The target is a DNA ligase from Bacillota, an enzyme that seals breaks in the DNA backbone, and the sequence used here may be just one domain of it. The site combines a helical stretch with a nearby strand and neighbouring loops. The binder is a nanobody of 120 residues, numbered sequentially along the chain rather than by an antibody scheme. All structures and outcomes are computed rather than measured, so every statement about binding is a prediction from a modelled interface.

Target sequence: MFRGEKIVFTGKLDTLSRKQAQDLVSALGGKPQAAVTKDTTILVIGKATISLFQEDSRSLKMQKVEALQEEGQAISVLSEKAFLEQVSAHLNQVVGMMKVNGK

Starting nanobody: QVQLQESGGGLVQAGGSLRLSCAASGSIFGILAMGWYRQAPGKEREFVAGIDDDGRTKYADSVKGRFTISRDNDTVYLQMNSLKPEDTAVYYCAAYVLERGRVTRLLKYWGQGTQVTVSS

Predicted complex (target, then binder):
């Protein structure tokens, strides 16, 4: 599901360690990255989103992504919840394909 | 594009209550946080209350214990009790939205504001 995706995490995740999140990305065919680059396609933000009302809430990774988006780079931003919802939806589709095949 | 529409403002006597509502509509992938700011004449806009997608809340010290923020999907509510004349302001809805498009972007949106007037 993440083939061709290069994924950066910023902020503490509520449900997964950084290693678990990166291993999940790798297991699903993506490339986890430690830093935002010109090849990055997804930024996952992990901090509690109530903090968005604080002026100092933007991480350096978030600022880099905003700059690259202004330059035209196609990067999606996801919350931890939105990231996990996409993984969950994919796994449900896989299970559904098994039912259709009757195997 | 996303739009925020406030309602529920008006005139109320001191000690009274009002409930503000703000509904988000448009190309929404998800809403990470919604909240309220207010601006009294001649003053800077100030944060009032916020709620995130996990139900965590934050309040300005001036409204704690009197105002309650709540959220149902893409609609946020502000229950304002024990109103004081100093609560008189235009109340603005704000939201941090993951906007649907070719890629998902995090953007901040504002409503047009709703007037709350508290008479003594």
């Amino acid at each position: 599901m993440f083939r061709g995706e290069k994924i950066v995490f910023t902020g503490k995740l509520d449900t997964l360690s950084r290693k678990q999140a990166q291993d999940l990305v790798s297991a699903l065919g993506g490339k986890p990255q430690a830093a935002v680059t010109k090849d990055t396609t997804i930024l996952v933000i992990g901090k509690a989103t109530i903090s968005l009302f604080q002026e100092d809430s933007r991480s350096l990774k978030m600022q880099k992504v905003e700059a690259l988006q202004e330059e035209g780079q196609a990067i999606s931003v996801l919350s931890e919840k939105a990231f996990l919802e996409q993984v969950s939806a994919h796994l449900n589709q896989v299970v559904g394909m098994m039912k259709v095949n009757g195997k | 594009q996303v739009q925020l529409q406030e309602s529920g403002g008006g005139l109320v006597q001191a000690g009274g209550s009002l409930r503000l509502s703000c509904a988000a509509s448009g190309s929404i992938f998800g809403i990470l946080a919604m909240g309220w700011y207010r601006q009294a004449p001649g003053k800077e806009r100030e944060f009032v209350a916020g709620i995130d997608d996990d139900g965590r809340t934050k309040y300005a010290d001036s409204v704690k214990g009197r105002f309650t923020i709540s959220r149902d999907n893409d609609t946020v509510y502000l229950q304002m009790n024990s109103l004081k004349p100093e609560d008189t302001a235009v109340y603005y809805c704000a939201a941090y939205v993951l906007e649907r498009g070719r890629v998902t972007r995090l953007l901040k949106y504002w409503g047009q504001g709703t007037q709350v007037t508290v008479s003594s």

In the starting model, the nanobody's Ala33, Tyr37, Phe47 and Tyr96 gather around the target's Phe53, while CDR2 lies against the target's Thr49 and Ile50 and reaches toward its Asp14. CDR3 runs along the target's strand at Ser76 and Val77. Each design is made from the running best and compared with it, beginning with this starting sequence.

The swap R102L is expected to reduce affinity. The nanobody's Arg102, in CDR3, only grazes the target's Ala74, yet with leucine there the complex cannot be modelled with confidence. So faint a contact does not explain the loss, and the swap is dropped.

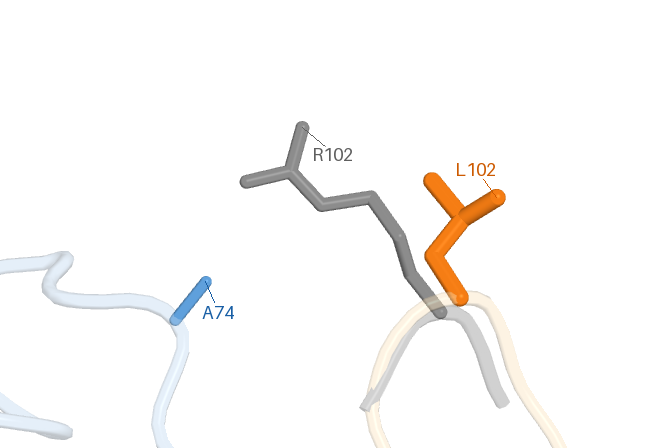
Close-up of R102L beside the target's Ala74, with the old side chain in gray, the new one in orange and target residues in blue. Only one of the repeated predictions is pictured each time, with dashes for its possible hydrogen bonds; the text counts only contacts that most of the models share.

Combining D52N and K58N in CDR2 with Y96H in CDR3 gives a poorer predicted binder. The nanobody's Asp52 and Lys58 both rest on the target's Ile50, and Asp52 also contacts Thr49 and hydrogen bonds to the Ile50 backbone. Its Tyr96 covers the target's Leu52 and Phe53 and hydrogen bonds to the Leu52 backbone. The variant has no reliable placement. Shortening the lysine and putting a smaller, more polar ring at 96 could both weaken the cover over these nonpolar residues, but the effects cannot be separated.

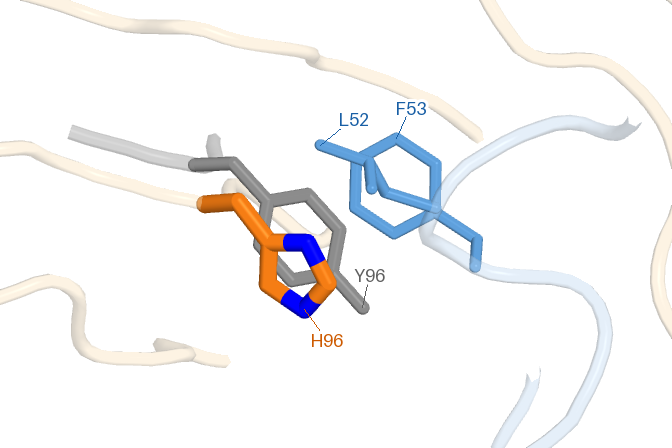
The Y96H swap with the target's Leu52 and Phe53.

The design carrying T57V, Y96R and L106F is also expected to reduce affinity, and its binding position is uncertain. The nanobody's Thr57 in CDR2 only brushes the target's Ile50, and its Leu106 in CDR3 lightly touches Ile45, Leu52, Met62 and Val77. Tyr96 has the most contact to lose, and arginine there would bring a charge against the target's Leu52 and Phe53. That is a plausible cause, though the other swaps may contribute.

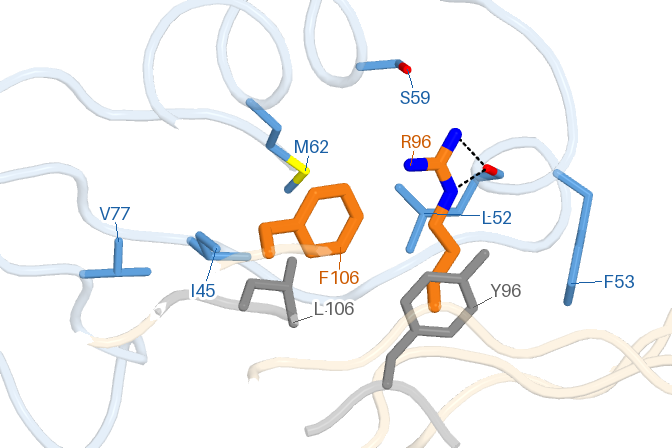
Y96R and L106F with the target's Ile45, Leu52, Phe53, Ser59, Met62 and Val77.

R105K leaves predicted affinity about the same. The nanobody's Arg105, in CDR3, forms a salt bridge with the target's Glu70, whereas lysine keeps the charge but only skims Gln69. Elsewhere, the nanobody's Leu32 loses contact with the target's Ser79. This particular salt bridge therefore appears dispensable, and with no gain the starting sequence remains the running best.

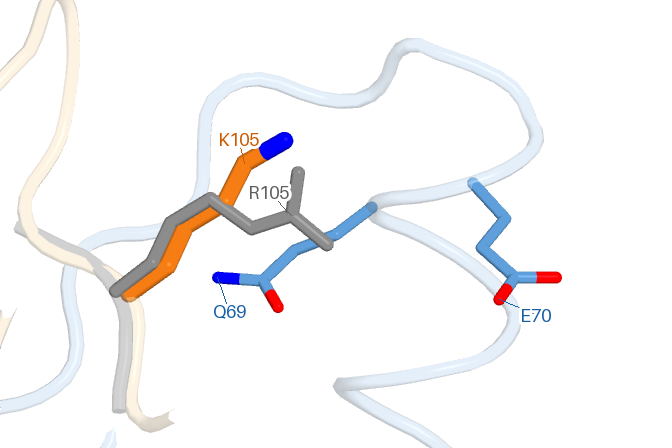
R105K near the target's Gln69 and Glu70.

With R56Y, the nanobody is a poorer predicted binder. Its Arg56, in CDR2, forms a salt bridge with the target's Asp14 and lies against Ala48 and Ile50. The tyrosine variant yields no dependable model of the complex. An aromatic ring can offer packing but no positive charge, so losing the partner for Asp14 is a likely explanation.

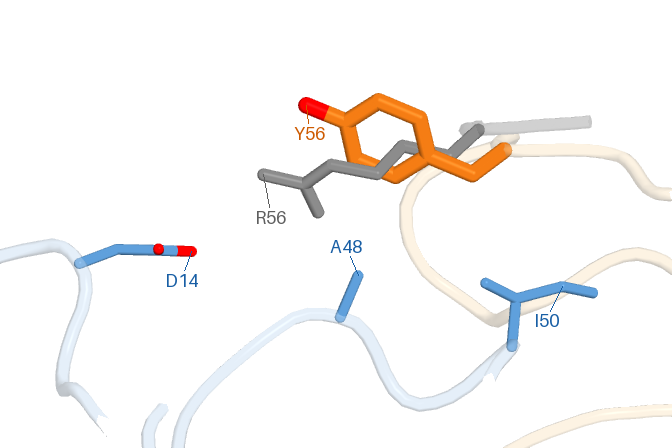
R56Y with the target's Asp14, Ala48 and Ile50.

T104I is expected to enhance affinity. The nanobody's Thr104, in CDR3, makes a hydrogen bond involving backbone with the target's Ser76 and pairs main chain to main chain with Val77. Isoleucine keeps both and adds a backbone hydrogen bond with Gln69. The nanobody's Phe29 also settles on the target's Leu78 and its Arg105 on Gln69, while Leu32 leaves Ser79. Like threonine, isoleucine is β-branched and suits an extended chain, so it may preserve the strand pairing while seating the loop more favourably. This design becomes the running best.

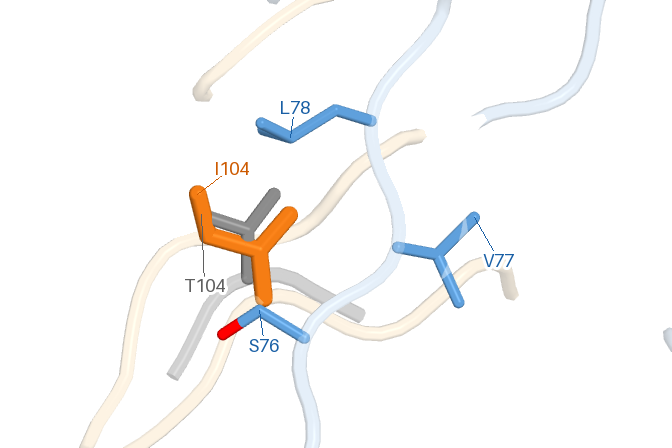
T104I alongside the target's Ser76, Val77 and Leu78.

At the neighbouring position, V103H is expected to reduce affinity sharply. The nanobody's Val103 fits against the target's Ala74, Ile75 and Ser76, where a loop leads into the strand. With histidine, no trustworthy binding arrangement emerges. The larger, more polar ring probably fits this spot badly and may disturb the adjacent backbone pairing.

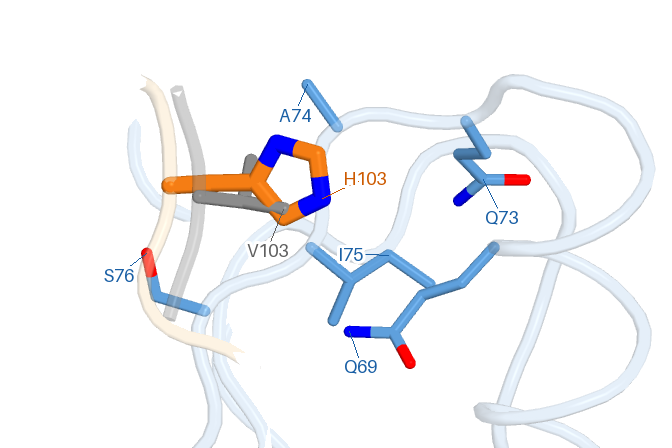
V103H with the target's Gln69, Gln73, Ala74, Ile75 and Ser76.

Together, D53Y, V103L and L106F make a much poorer predicted binder, again without a reliable placement. In the running best, the nanobody's Asp53 in CDR2 hydrogen bonds to the target's Thr49, its Val103 sits on Ala74 through Ser76, and its Leu106 rests on Met62. Every swap enlarges a contacting side chain, so crowding is plausible, but none can be singled out. Both replacements tried for Val103 lack its β-branch, which may also matter.

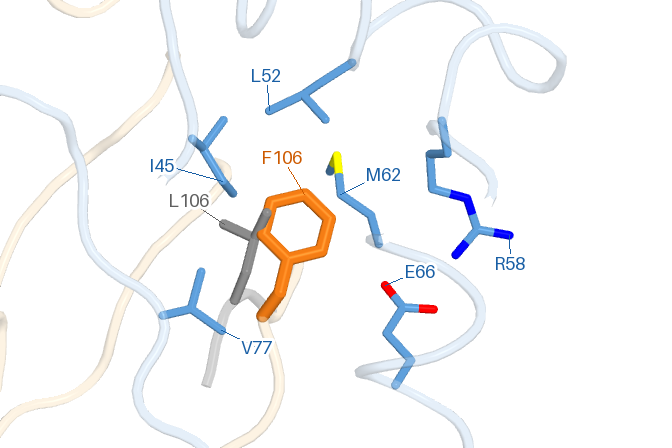
L106F with the target's Ile45, Leu52, Arg58, Met62, Glu66 and Val77.

A large drop in predicted affinity follows R105Q. In the running best, the nanobody's Arg105 lies against the target's Gln69, and the glutamine variant cannot be positioned with confidence. Lysine was tolerated here in the starting sequence, so a positive charge near the target's Glu70 may matter even without a steady salt bridge. The contacts alone do not account for the size of the drop.

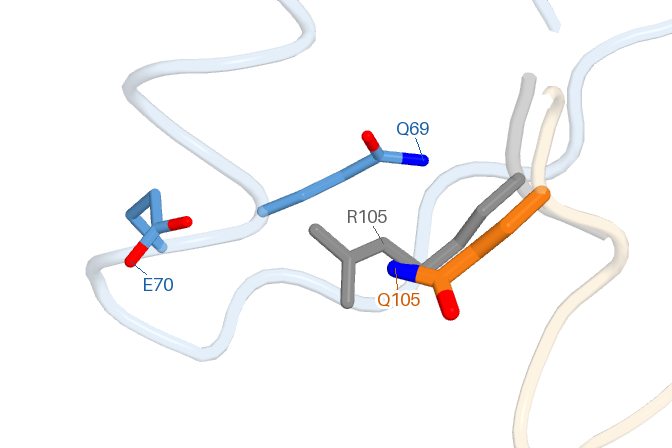
R105Q near the target's Gln69 and Glu70.

The design with F29L and L32T in CDR1 and I51D in CDR2 is a far poorer predicted binder. The nanobody's Phe29 covers the target's Leu78 and Ala82, its Leu32 contacts Thr49 and Leu52 with a backbone hydrogen bond to Thr49, and its Ile51 only grazes Ile50 and Phe53. The variant's binding position is uncertain. The CDR1 swaps trim nonpolar surface, and aspartate at 51 puts a charge at a position that usually faces the nanobody's core, so either packing or folding could be at fault.

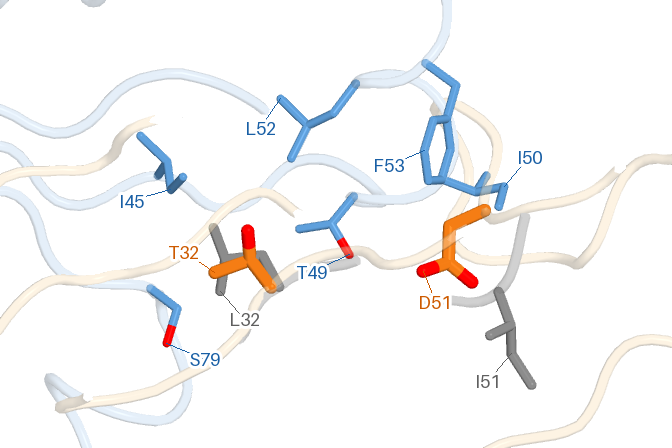
L32T and I51D, laid onto the earlier design's pose, with the target's Ile45, Thr49, Ile50, Leu52, Phe53 and Ser79.

D54Q gives a better predicted binder. The nanobody's Asp54, in CDR2, sits close to the target's Asp14, bringing negative charges together. Glutamine removes that repulsion and hydrogen bonds to Asp14 instead, which is the likely source of the gain. The nanobody's Leu98 also picks up contact with the target's Leu78, and its Ile104 with Ser76. D54Q joins T104I in the running best.

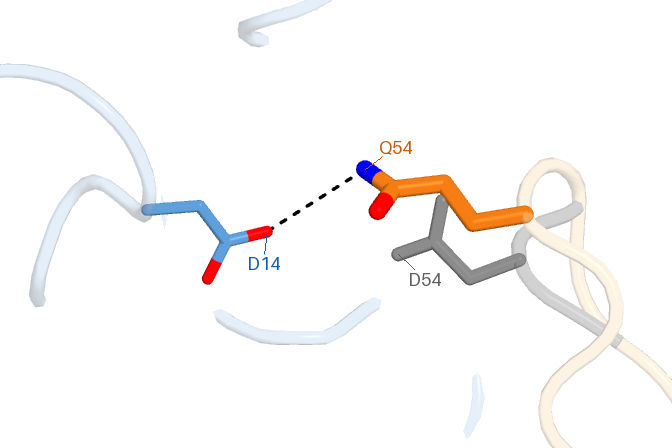
D54Q beside the target's Asp14.

The CDR3 swaps A94I, Y96M and L98M are together expected to enhance affinity. The nanobody's Ala94 has no steady target contact, whereas isoleucine reaches the target's Phe53. Met96 gives up tyrosine's hydrogen bond to the Leu52 backbone but stays against Leu52 and Phe53. Position 98 shifts from the target's Val77 and Leu78 to Leu78, Ser79 and Ala82.

The rest of the interface adjusts as well. The nanobody's Leu32 regains the target's Ser79, its Phe47 meets Ile50, and its Asp53 moves its hydrogen bond from Thr49 to Ser79. Its Asp52 loses its packing against Thr49 and its bond to the Ile50 backbone. A closer nonpolar fit, helped by flexible methionines, may outweigh these losses, although the credit belongs to the set. All three swaps are carried forward.

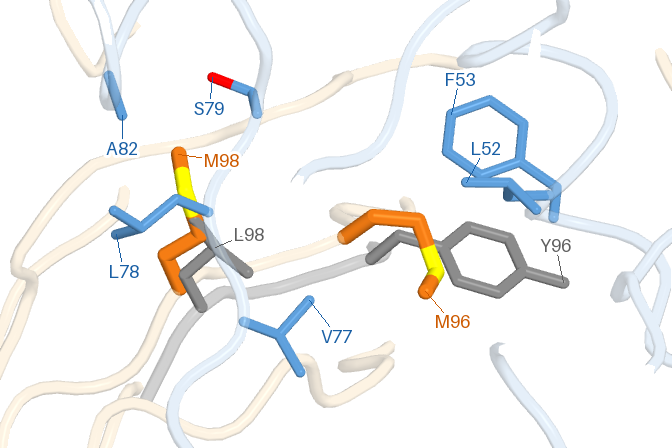
L98M and Y96M with the target's Leu52, Phe53, Val77, Leu78, Ser79 and Ala82.

Predicted affinity is essentially unchanged by Q54K. In the current running best, the nanobody's Gln54 has only fleeting contact with the target's Asp14 and Glu80, while lysine lies against both and forms salt bridges with them. Such pairs may gain little once the cost of shedding water is paid. Position 54 seems to benefit more from losing a negative charge than from gaining a positive one, and glutamine stays.

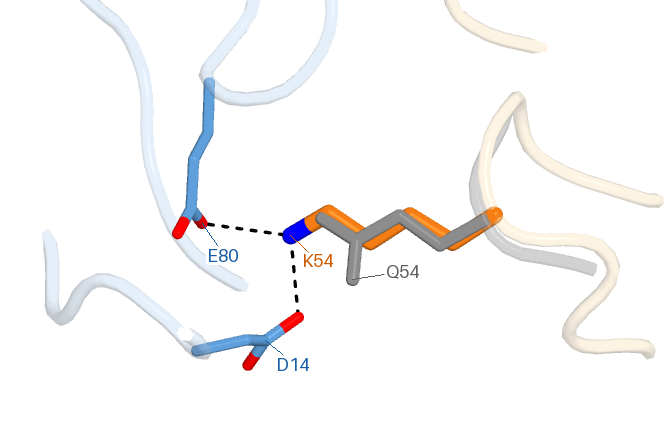
Q54K with the target's Asp14 and Glu80.

L32S and A33S in CDR1, combined with K108L in CDR3, are expected to reduce affinity greatly. The nanobody's Leu32 contacts the target's Thr49, Leu52 and Ser79, and its Ala33 touches Phe53. Its Lys108 lies along Phe53, hydrogen bonds to that residue's backbone and forms a salt bridge with Glu55. No dependable complex is obtained for the variant. The serines bring hydroxyls to a largely nonpolar patch and leucine cannot make lysine's polar bonds, so any of the swaps could contribute.

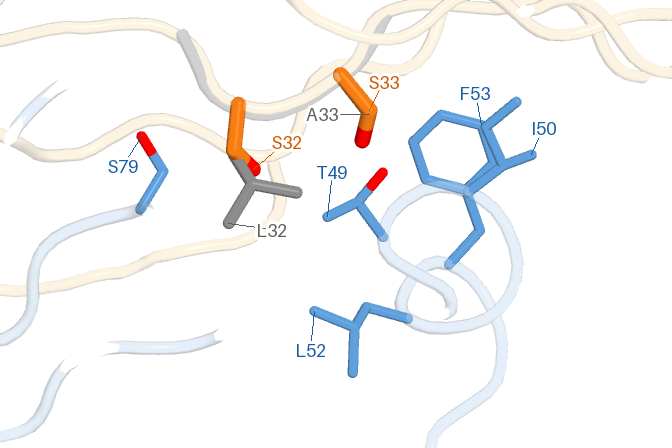
L32S and A33S, laid onto the earlier design's pose, with the target's Thr49, Ile50, Leu52, Phe53 and Ser79.

The design with Q54D, R56S and M96Y is a much poorer predicted binder. The nanobody's Asp54 again lies near the target's Asp14, despite a new salt bridge with Lys47. Its Ser56 only brushes Lys47, and the arginine's bridge to Asp14 is gone. Tyr96 contacts the target's Ile50 and Leu52 but no longer Phe53. The nanobody's Leu106 gains Met62, but its Leu32 loses Thr49 and Ser79 and its Ala33 loses Phe53. The result agrees with the earlier single swaps at 54 and 56, although weaker packing around Phe53 may share the blame.

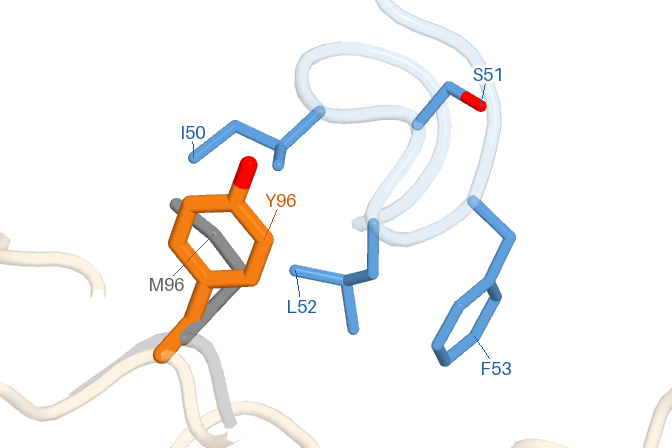
M96Y with the target's Ile50, Ser51, Leu52 and Phe53.

A33E and G35S in CDR1, with G50N in CDR2, are expected to reduce affinity. The nanobody's Glu33 keeps alanine's contact with the target's Phe53 and adds hydrogen bonds to Ser51 and the Leu52 backbone. Ser35 meets Phe53 more firmly than glycine does, while position 50 remains marginal, grazing Ser51 and Phe53 instead of Ile50 and Phe53. However, the nanobody's Phe47 loses both Ile50 and Phe53, and its Leu32 loses Thr49. The added polar bulk appears to displace packing worth more than the new bonds.

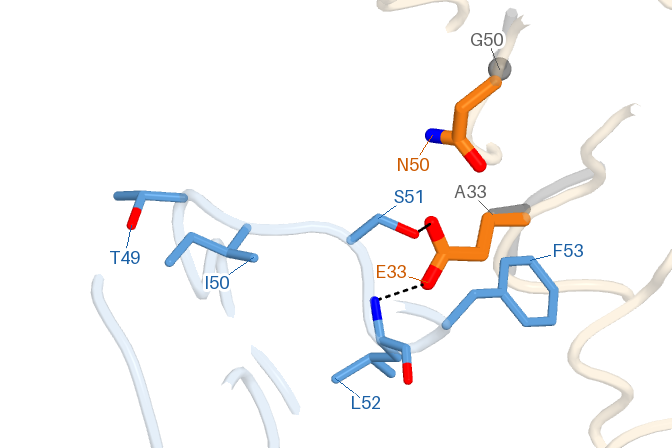
A33E and G50N with the target's Thr49, Ile50, Ser51, Leu52 and Phe53.

L32P makes no real difference to predicted affinity. Proline keeps the nanobody leucine's contacts with the target's Thr49 and Ser79, gives up Leu52 and adds a backbone hydrogen bond with Thr49. Meanwhile, the nanobody's Asp52 loses its hydrogen bond to Thr49. These changes seem to balance, suggesting that a compact nonpolar residue can serve here, and the running best keeps leucine.

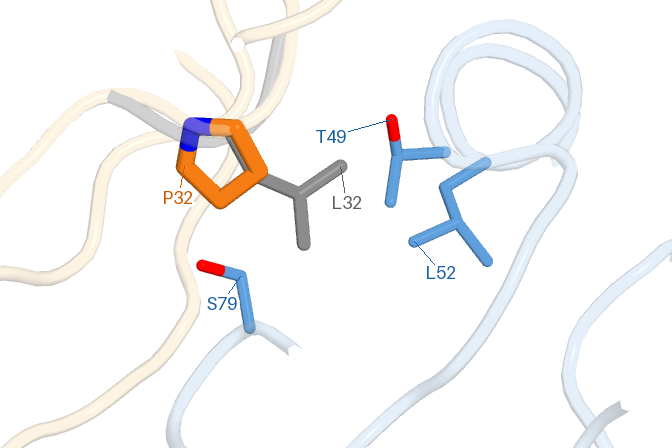
L32P with the target's Thr49, Leu52 and Ser79.

The best design overall carries D54Q, A94I, Y96M, L98M and T104I. It is a far better predicted binder than the starting nanobody, and its interface is modelled with confidence.

Final sequence: QVQLQESGGGLVQAGGSLRLSCAASGSIFGILAMGWYRQAPGKEREFVAGIDDQGRTKYADSVKGRFTISRDNDTVYLQMNSLKPEDTAVYYCIAMVMERGRVIRLLKYWGQGTQVTVSS

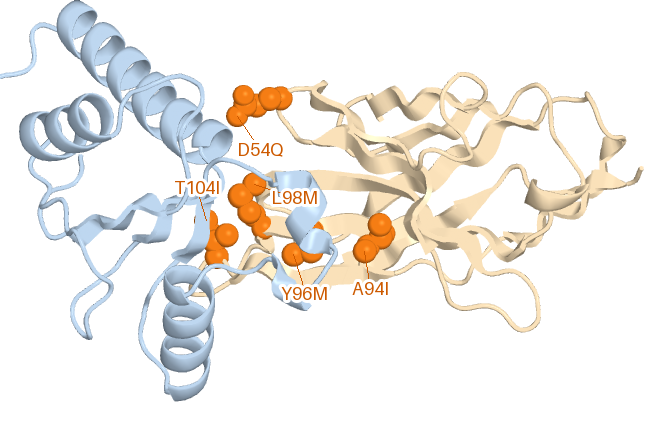
The whole final complex, with the target in pale blue, the nanobody in pale orange and the side chains that differ from the start as orange spheres.

The predictions favor a nonpolar cradle for the target's Ile50, Leu52 and Phe53, built from the nanobody's Leu32, Ala33, Tyr37, Phe47, Ile94 and Met96. Around its rim, the nanobody's Asp52 and Lys58 meet Ile50, Asp52 hydrogen bonds to Thr49, and Lys108 pairs with Glu55. Along the target's strand, they favor backbone pairing with Val77 through isoleucine at nanobody position 104, with a compact valine at 103 and nonpolar cover for Leu78 from Phe29 and Met98. Near the target's Asp14, the preferred nanobody residues are arginine at 56 and glutamine or lysine at 54. Arg102 and a positive residue at 105 are also worth keeping, although their contacts are modest.

The predictions argue against a negative charge beside the target's Asp14, a bulky polar ring at nanobody position 103 and, on the evidence of combined swaps, polar or charged additions around the target's Phe53. Extra hydrogen bonds and salt bridges do not reliably raise predicted affinity, especially when they come at the cost of that packing.